Changes to a minibinder against a Planomicrobium dienelactone hydrolase domain-containing protein

The surface covered by the binder took in the target's N-terminal strand, a neighbouring helix and a loop near the C-terminus. The target was a dienelactone hydrolase domain-containing protein from Planomicrobium, and the design was a 71-residue minibinder. All structures and binding effects here were computed, not measured.

Target sequence: MGKLLAIKHGNRALVLVLHEIYGINDHMELAAASIAEQGFDVLVPDLIGRNPPFSYDQSERAYRNFVDAVGFDPAFEQVKKLLAEEAKDYDEIHIVGFSVGATVAWLCSQSNHIASVTAFYGSRIRDYGEITPFCPVLLIYGEREKSFNVADFIAEVADGSIEAVSLPGEHGFADPFAPVFDKNSRQKAMDLMKNFQKTHSTISN

Starting binder sequence: MKKEEIKNLNLKMLEYLLAKAKEIIDFKEDEDNGGDEEEYEYELKRFLDLFEIFLEVFKKNPINFTYIDRE

Co-folded model of the target and the binder:
Amino acid sequence: MGKLLAIKHGNRALVLVLHEIYGINDHMELAAASIAEQGFDVLVPDLIGRNPPFSYDQSERAYRNFVDAVGFDPAFEQVKKLLAEEAKDYDEIHIVGFSVGATVAWLCSQSNHIASVTAFYGSRIRDYGEITPFCPVLLIYGEREKSFNVADFIAEVADGSIEAVSLPGEHGFADPFAPVFDKNSRQKAMDLMKNFQKTHSTISN
Amino acid sequence: MKKEEIKNLNLKMLEYLLAKAKEIIDFKEDEDNGGDEEEYEYELKRFLDLFEIFLEVFKKNPINFTYIDRE
């Protein structure tokens, strides 16, 4: 595992943020800060070991690097190792993932001691439908995902522990640095995540 | 071996906003010389949206974060 971004303020709850194909970029730093302002310590592991991260015009290289050189299952194993190391210091751990990091977060929902998983536009989650989450999961998609039918997937996947919603926008809509950014949908998604984490918190009282 | 580097997020984001503002000036100059009006307006809207997000995140100053080099 490469670099680790950390925001530590002595909170009892941790959010682990899993990055997109690009690595730890400006979007991930801003997302980490946004989550930390809600009262969490935050860690962002570098799942691809690349400094500087890929730029947006390198998206095809970044995607092939993740799929061919990193892999979803090896990334999941890396995150499990980090979780085991951090579980000693925190009463509560949530995971938030974006794009490929959302699929890794989905895989992590099989782990013990996770309070919740929020997954932003994890298109490859549909390839891992056989897993059973051991924690509540919130799946958030843009309505205009091009690789699969979002409405059909949401109707199929939602059950008692899995909430799935779609918002206006494309894959990556929550990234303020990307051309596909949708301000209103990002704000709604961040509010949904905040409320979901609060609902499934065991610390606040 | 761990190697820590402390970064100030507020300063980093202010530097980003300054660079973006300079790009918007360039788009405006291009628009005045026959450039694309839609590109200028798009970039200005993105700047304003991002600025609002930064203000919301940075109400409590400063935000410091650490990069830890893990082997």

Each mutant was made from the running best, initially the starting design, and compared with it. Residues belong to the binder unless marked as the target's.

1. p.Leu9Asp/p.Arg46Phe/p.Asp49Glu/p.Glu52Tyr, spread over both helices, was predicted to be deleterious. Neither this mutant nor the starting design could be placed reliably on the target, so contacts offered no explanation.

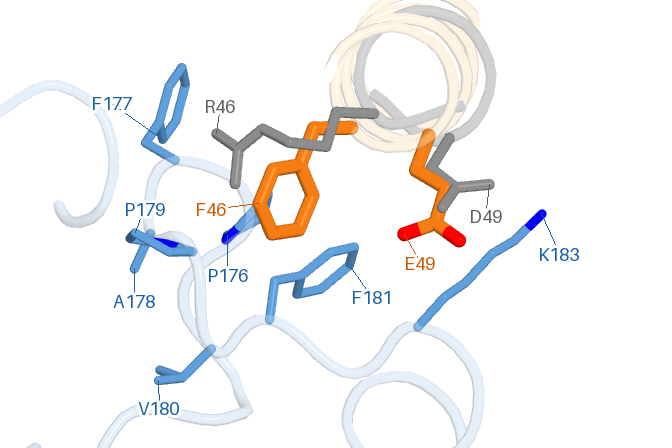
p.Arg46Phe and p.Asp49Glu near target Pro176 to Phe181 and Lys183, with old side chains gray, new ones orange and target residues blue. Dashes in these pictures mark polar contacts in a single prediction; the discussion ignores those that don't recur across predictions.

2. p.Asp49Asn/p.Ile63Met/p.Phe65His, in helix 2 and strand 2, was predicted to be neutral. The mutant did settle on the target, with Asn49 against target Phe181 and His65 against target Ala33, while Met63 found no lasting partner. This brought no clear advantage, and the starting design was kept.

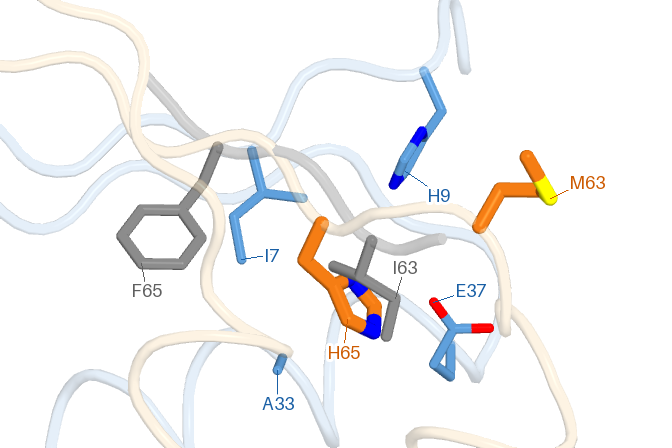
p.Phe65His and p.Ile63Met near target Ile7, His9, Ala33 and Glu37, with the old binder superimposed on the new pose.

3. p.Leu9Phe, in helix 1, was predicted to strengthen binding and became the running best. The binder now had a defined position, with Phe9 lying on target Glu29, Leu30 and Ala33. The broad ring may have helped seat it against the target helix.

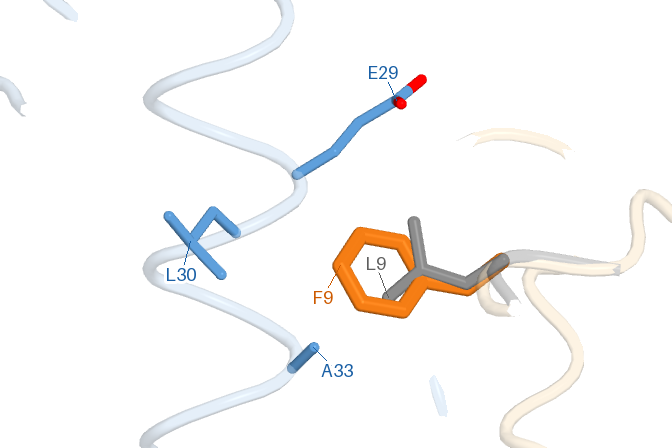
p.Leu9Phe beside target Glu29, Leu30 and Ala33.

4. p.Asn64Tyr, in strand 2, outperformed the running best by a wide margin in silico and was carried forward. Asn64 had only brushed target Ala6 and Ile7, and Tyr64 added just a glancing contact with target His9, too little to explain the gain. Tyrosine suits β-strands better than asparagine does, so it may have steadied strand 2, which paired with the target's N-terminal strand.

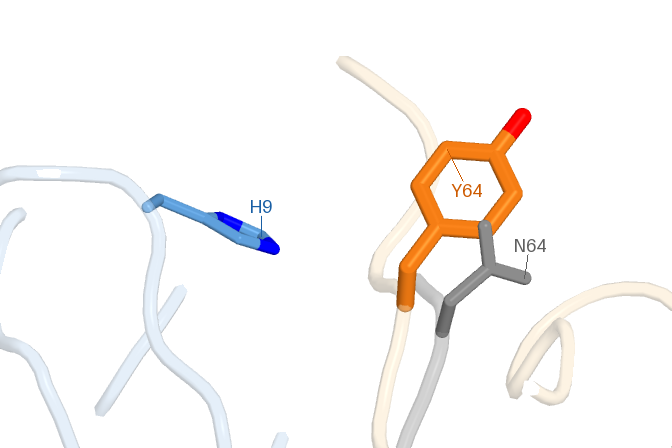
p.Asn64Tyr beside target His9.

5. p.Val57Pro/p.Tyr67Arg/p.Arg70Trp/p.Glu71Ala was predicted to weaken binding greatly, and no reliable complex remained. In helix 2, Val57 had covered target Ala33 and Ser34. In strand 2, Tyr67 had rested on target Lys3, Leu5 and Ile24 and hydrogen-bonded to target Glu29, while the tail residues Arg70 and Glu71 lay by the target's N-terminus. A helix-breaking proline and the loss of the tyrosine ring were both plausible causes, but neither was tested alone.

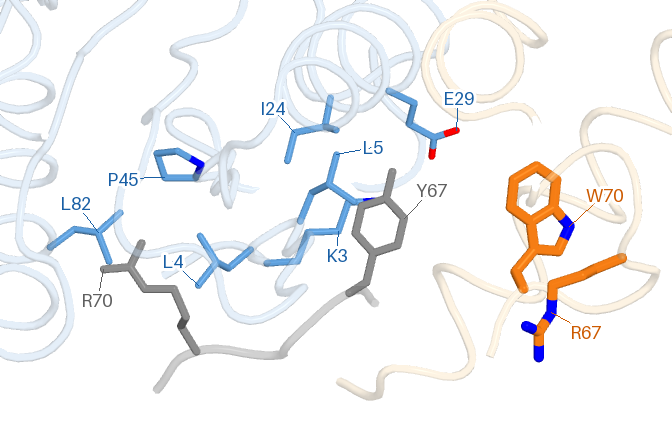
p.Tyr67Arg and p.Arg70Trp near target Lys3, Leu4, Leu5, Ile24 and Glu29, with the mutant superimposed on the earlier pose.

6. p.Phe65Ala, in strand 2, underperformed in silico. Phe65 had spanned target Leu5, Ile7 and Glu29, whereas alanine only grazed the target strand. The Lys60 salt bridge to target Glu37 also disappeared. In this background, new contacts from Asp69 and Arg70 apparently did not make up for the losses.

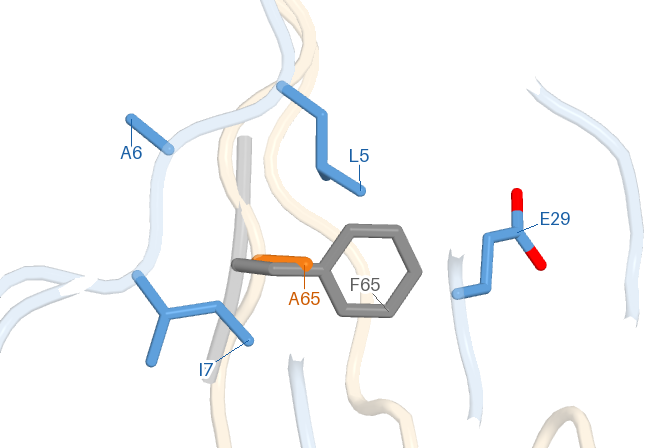
p.Phe65Ala beside target Leu5, Ala6, Ile7 and Glu29.

7. p.Thr66Phe, one position further along the strand, was predicted to be deleterious. The backbone hydrogen bond to target Ala6 survived and the ring added packing there, so local contacts did not explain the result. Losses elsewhere may have mattered: Arg46 no longer bonded to the backbone of target Phe177, and Tyr67 left target Lys3.

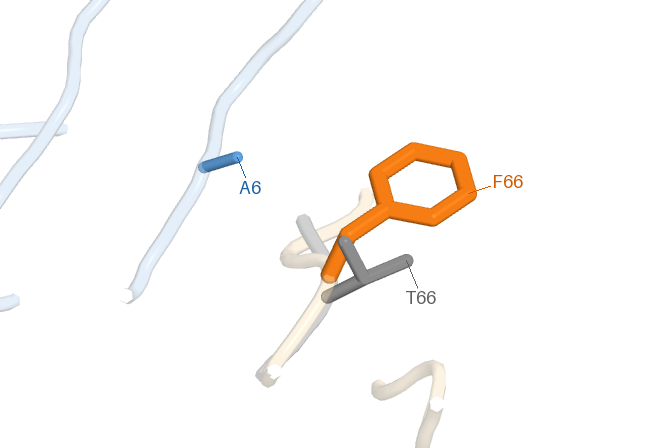
p.Thr66Phe beside target Ala6.

8. p.Phe9Asn/p.Leu50Val/p.Phe65Ile/p.Arg70Lys underperformed severely in silico. The small, polar Asn9 hardly reached the target helix, Val50 in helix 2 kept target Pro176 but lost target Phe177, and Lys70 lost target Met1. Ile65 retained the partners of Phe65. Thinner nonpolar packing at several sites was a likely cause, although the changes could not be separated.

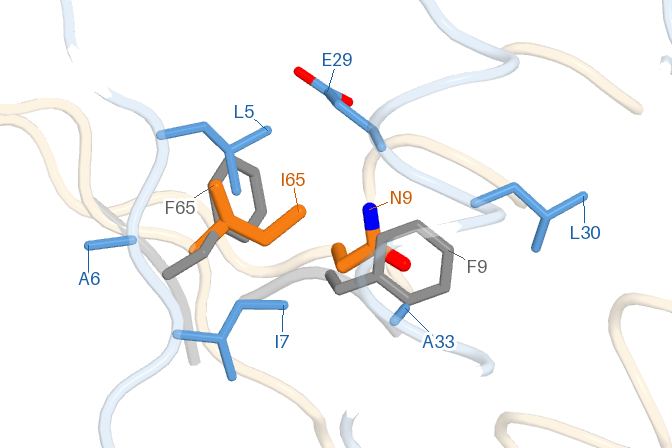
p.Phe65Ile and p.Phe9Asn near target Leu5, Ile7, Glu29, Leu30 and Ala33.

9. p.Lys12His, in helix 1, was predicted to weaken binding. A salt bridge to target Glu29 gave way to a hydrogen bond with target Asp26. Histidine, shorter and mostly uncharged, probably suited this acidic patch less well. Other salt bridges shifted too: Lys7 took up target Glu29, Arg70 reached target Glu85, and Lys60 lost target Glu37.

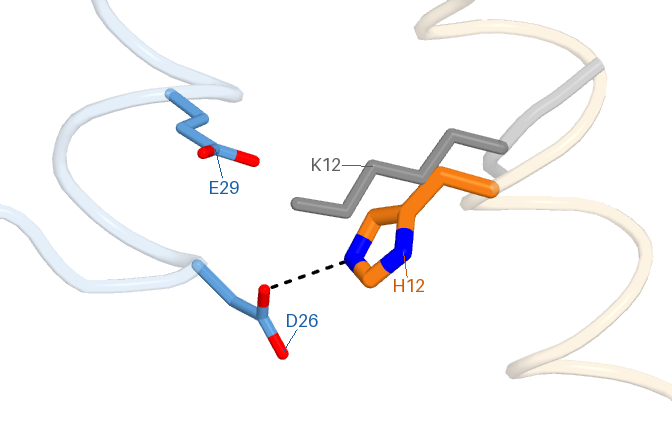
p.Lys12His beside target Asp26 and Glu29.

10. p.Lys12Arg/p.Glu52Met/p.Ile53His/p.Tyr64Phe was predicted to be strongly deleterious. Arg12 paired with both target Asp26 and Glu29, and Phe64 stayed at the fringe of the interface. In helix 2, however, the salt bridges from Glu52 and Asp49 to target Lys183 vanished. His53 kept target Pro176 and Phe181 but lost the isoleucine's contacts with target Leu30 and Arg186. These helix 2 losses seemed the likeliest cause, though no change was isolated.

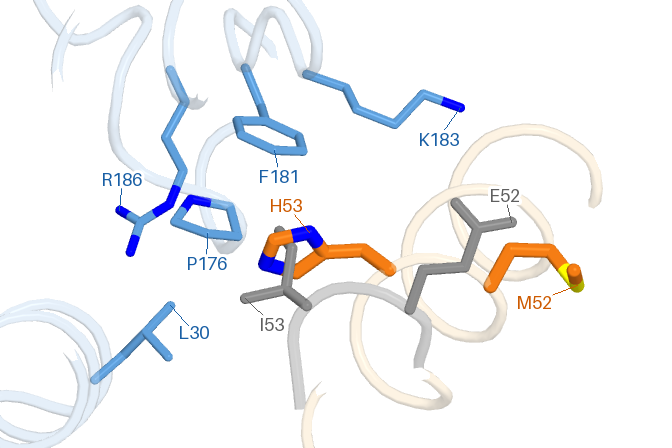
p.Ile53His and p.Glu52Met near target Leu30, Pro176, Phe181, Lys183 and Arg186.

11. With p.Ile53Arg/p.Glu56Lys/p.Ile63Lys, binding was predicted to weaken sharply, and the binder's placement became uncertain. Ile53 had occupied a largely nonpolar site bordered by target Arg186, Ile63 had rested on target Ile7, His9 and Ala33, and Glu56 had only skimmed target Glu37. Putting positive charges in place of two packed isoleucines probably contributed, since charged groups are costly to remove from water.

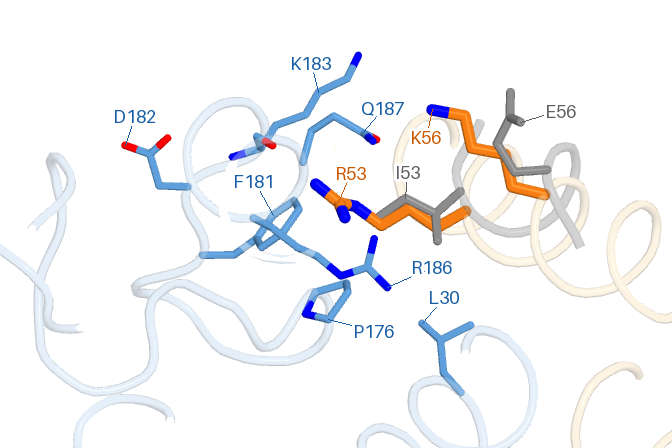
p.Ile53Arg and p.Glu56Lys near target Leu30, Pro176, Phe181, Lys183 and Arg186, with the mutant superimposed on the earlier pose.

12. p.Phe9Leu/p.Arg46Gln/p.Phe65Ala was predicted to be beneficial, and all three changes entered the running best. Each new side chain touched less: Leu9 kept only target Glu29, Ala65 only target Leu5, and Gln46 bonded to the backbone of target Phe177 but not target Ala178. Meanwhile, Lys12 gained packing against target Glu29, and Met13 against target Glu29 and Leu30, suggesting that helix 1 had settled differently. Because Phe9 had earlier outperformed leucine, and Ala65 alone had underperformed, the gain seemed to depend on the combination.

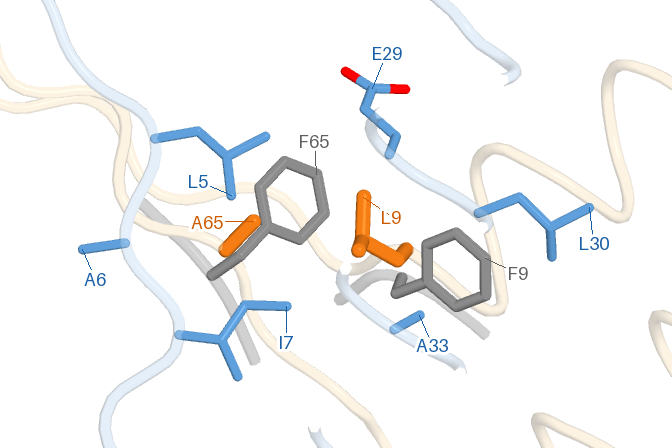
p.Phe65Ala and p.Phe9Leu near target Leu5, Ile7, Glu29, Leu30 and Ala33.

13. p.Tyr42Pro/p.Asp49Thr/p.Asp69Glu underperformed in silico. In helix 2, Pro42 gave up the tyrosine's contact with target Pro179, and Thr49 stayed on target Phe181 but lacked the charge to pair with target Lys183. In strand 2, Glu69 only brushed target Lys3, where Asp69 had sat closely. Any of these losses could have contributed.

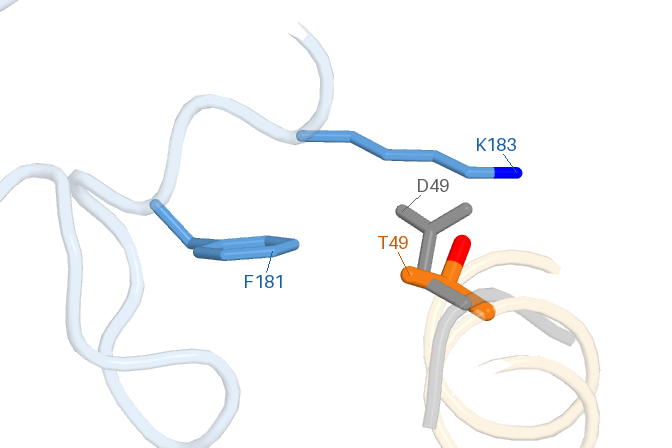
p.Asp49Thr beside target Phe181 and Lys183.

14. p.Arg70Glu, in the tail, was predicted to be neutral and was not kept. Arg70 had made a backbone hydrogen bond with target Gly2, lain on target Gly2 and Leu4, and formed a salt bridge with target Glu85. Glu70 merely grazed target Met1 and Gly2, which suggested that these peripheral contacts were worth little.

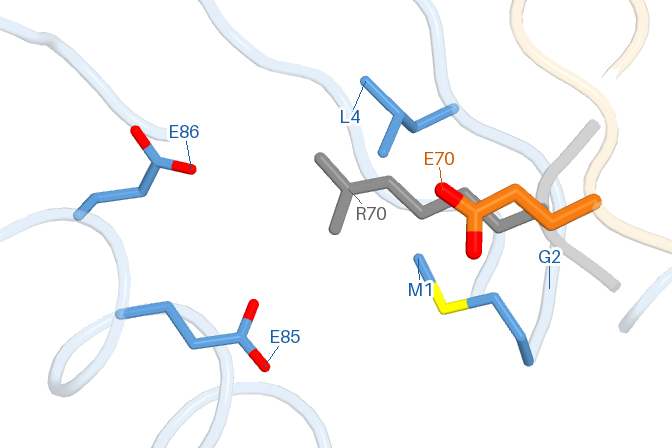
p.Arg70Glu near target Met1, Gly2, Leu4, Glu85 and Glu86.

15. p.Met13Phe/p.Asp30Ser/p.Tyr42Phe/p.Phe54Val, across both helices, was predicted to strengthen binding and became the running best. Phe13 kept the methionine's contacts with target Glu29 and Leu30 and extended to target Asp26 and Phe177. Phe54 had also covered target Leu30 and Phe177, but Val54 largely withdrew, so one ring may have taken over from the other. Phe42 remained on target Pro179, position 30 stayed off the interface, and Lys7 gained a salt bridge to target Glu29. No single change could be credited.

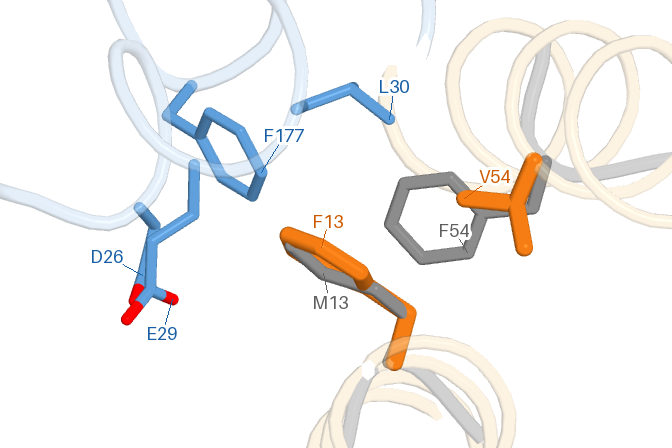
p.Met13Phe and p.Phe54Val near target Asp26, Glu29, Leu30 and Phe177.

16. p.Ala65Ile, in strand 2, was predicted to be deleterious. Isoleucine reached beyond target Leu5 to target Ile7 and Glu29, and Tyr67 gained packing, but Phe13 lost target Glu29. Bulk here may have competed with the new seating of helix 1, a cost that need not have applied in the earlier background where phenylalanine outperformed alanine.

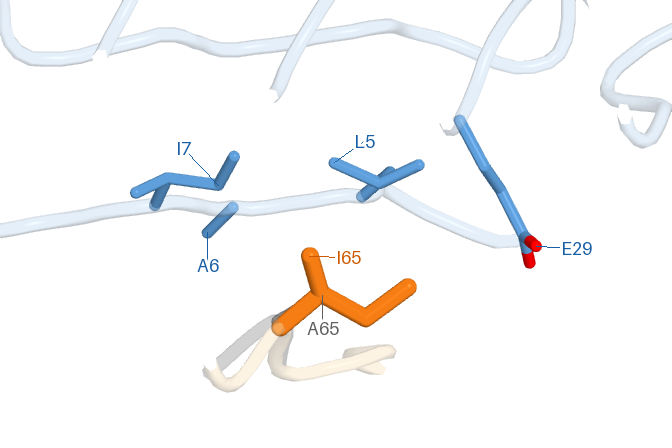
p.Ala65Ile beside target Leu5, Ala6, Ile7 and Glu29.

Mutant 15 was the overall best. It far outperformed the starting design in silico, and its interface was predicted with confidence. It carried p.Met13Phe/p.Asp30Ser/p.Tyr42Phe/p.Arg46Gln/p.Phe54Val/p.Asn64Tyr/p.Phe65Ala, with position 9 back at leucine.

Final binder sequence: MKKEEIKNLNLKFLEYLLAKAKEIIDFKESEDNGGDEEEYEFELKQFLDLFEIVLEVFKKNPIYATYIDRE

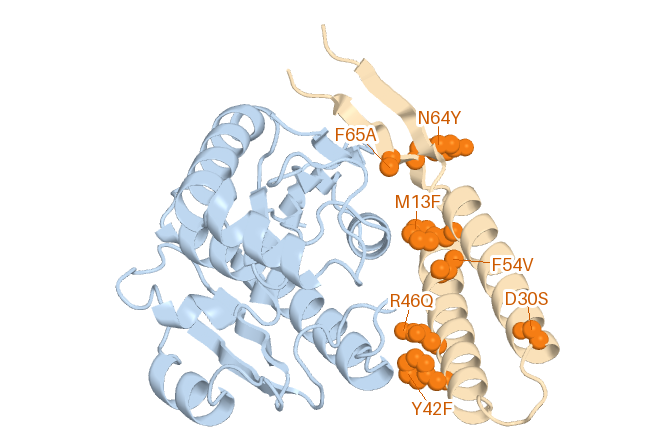
The whole final complex, with the target pale blue, the binder pale orange and side chains that differ from the start as orange spheres.

Against this target, the predictions favored a nonpolar centre, with Phe13, Leu50 and Ile53 together covering target Leu30, Pro176, Phe177 and Phe181. Around it, rings at positions 16 and 42 met target Phe177 and Pro179, while Val57, Phe58 and Ile63 gathered on target Ala33. The favored rim had complementary charges: Lys12 by target Asp26 and Glu29, Lys7 by target Glu29, and Asp49 and Glu52 by target Lys183. Gln46 hydrogen-bonded to the backbone of the target loop.

The predictions also favored strand pairing, through the backbones of Thr66 and Ile68 with target Ala6 and Leu4, alongside Tyr67 on target Leu5 and Glu29. Tyrosine was strongly preferred to asparagine at position 64 despite little direct contact. The best size at positions 9 and 65 appeared to depend on their surroundings, and position 70 tolerated a charge reversal.

Histidine at 12, phenylalanine at 66 and, in the final background, isoleucine at 65 were each disfavored. So were combinations that put proline in helix 2, removed the acids facing target Lys183, or placed polar or charged side chains at 9 or 53.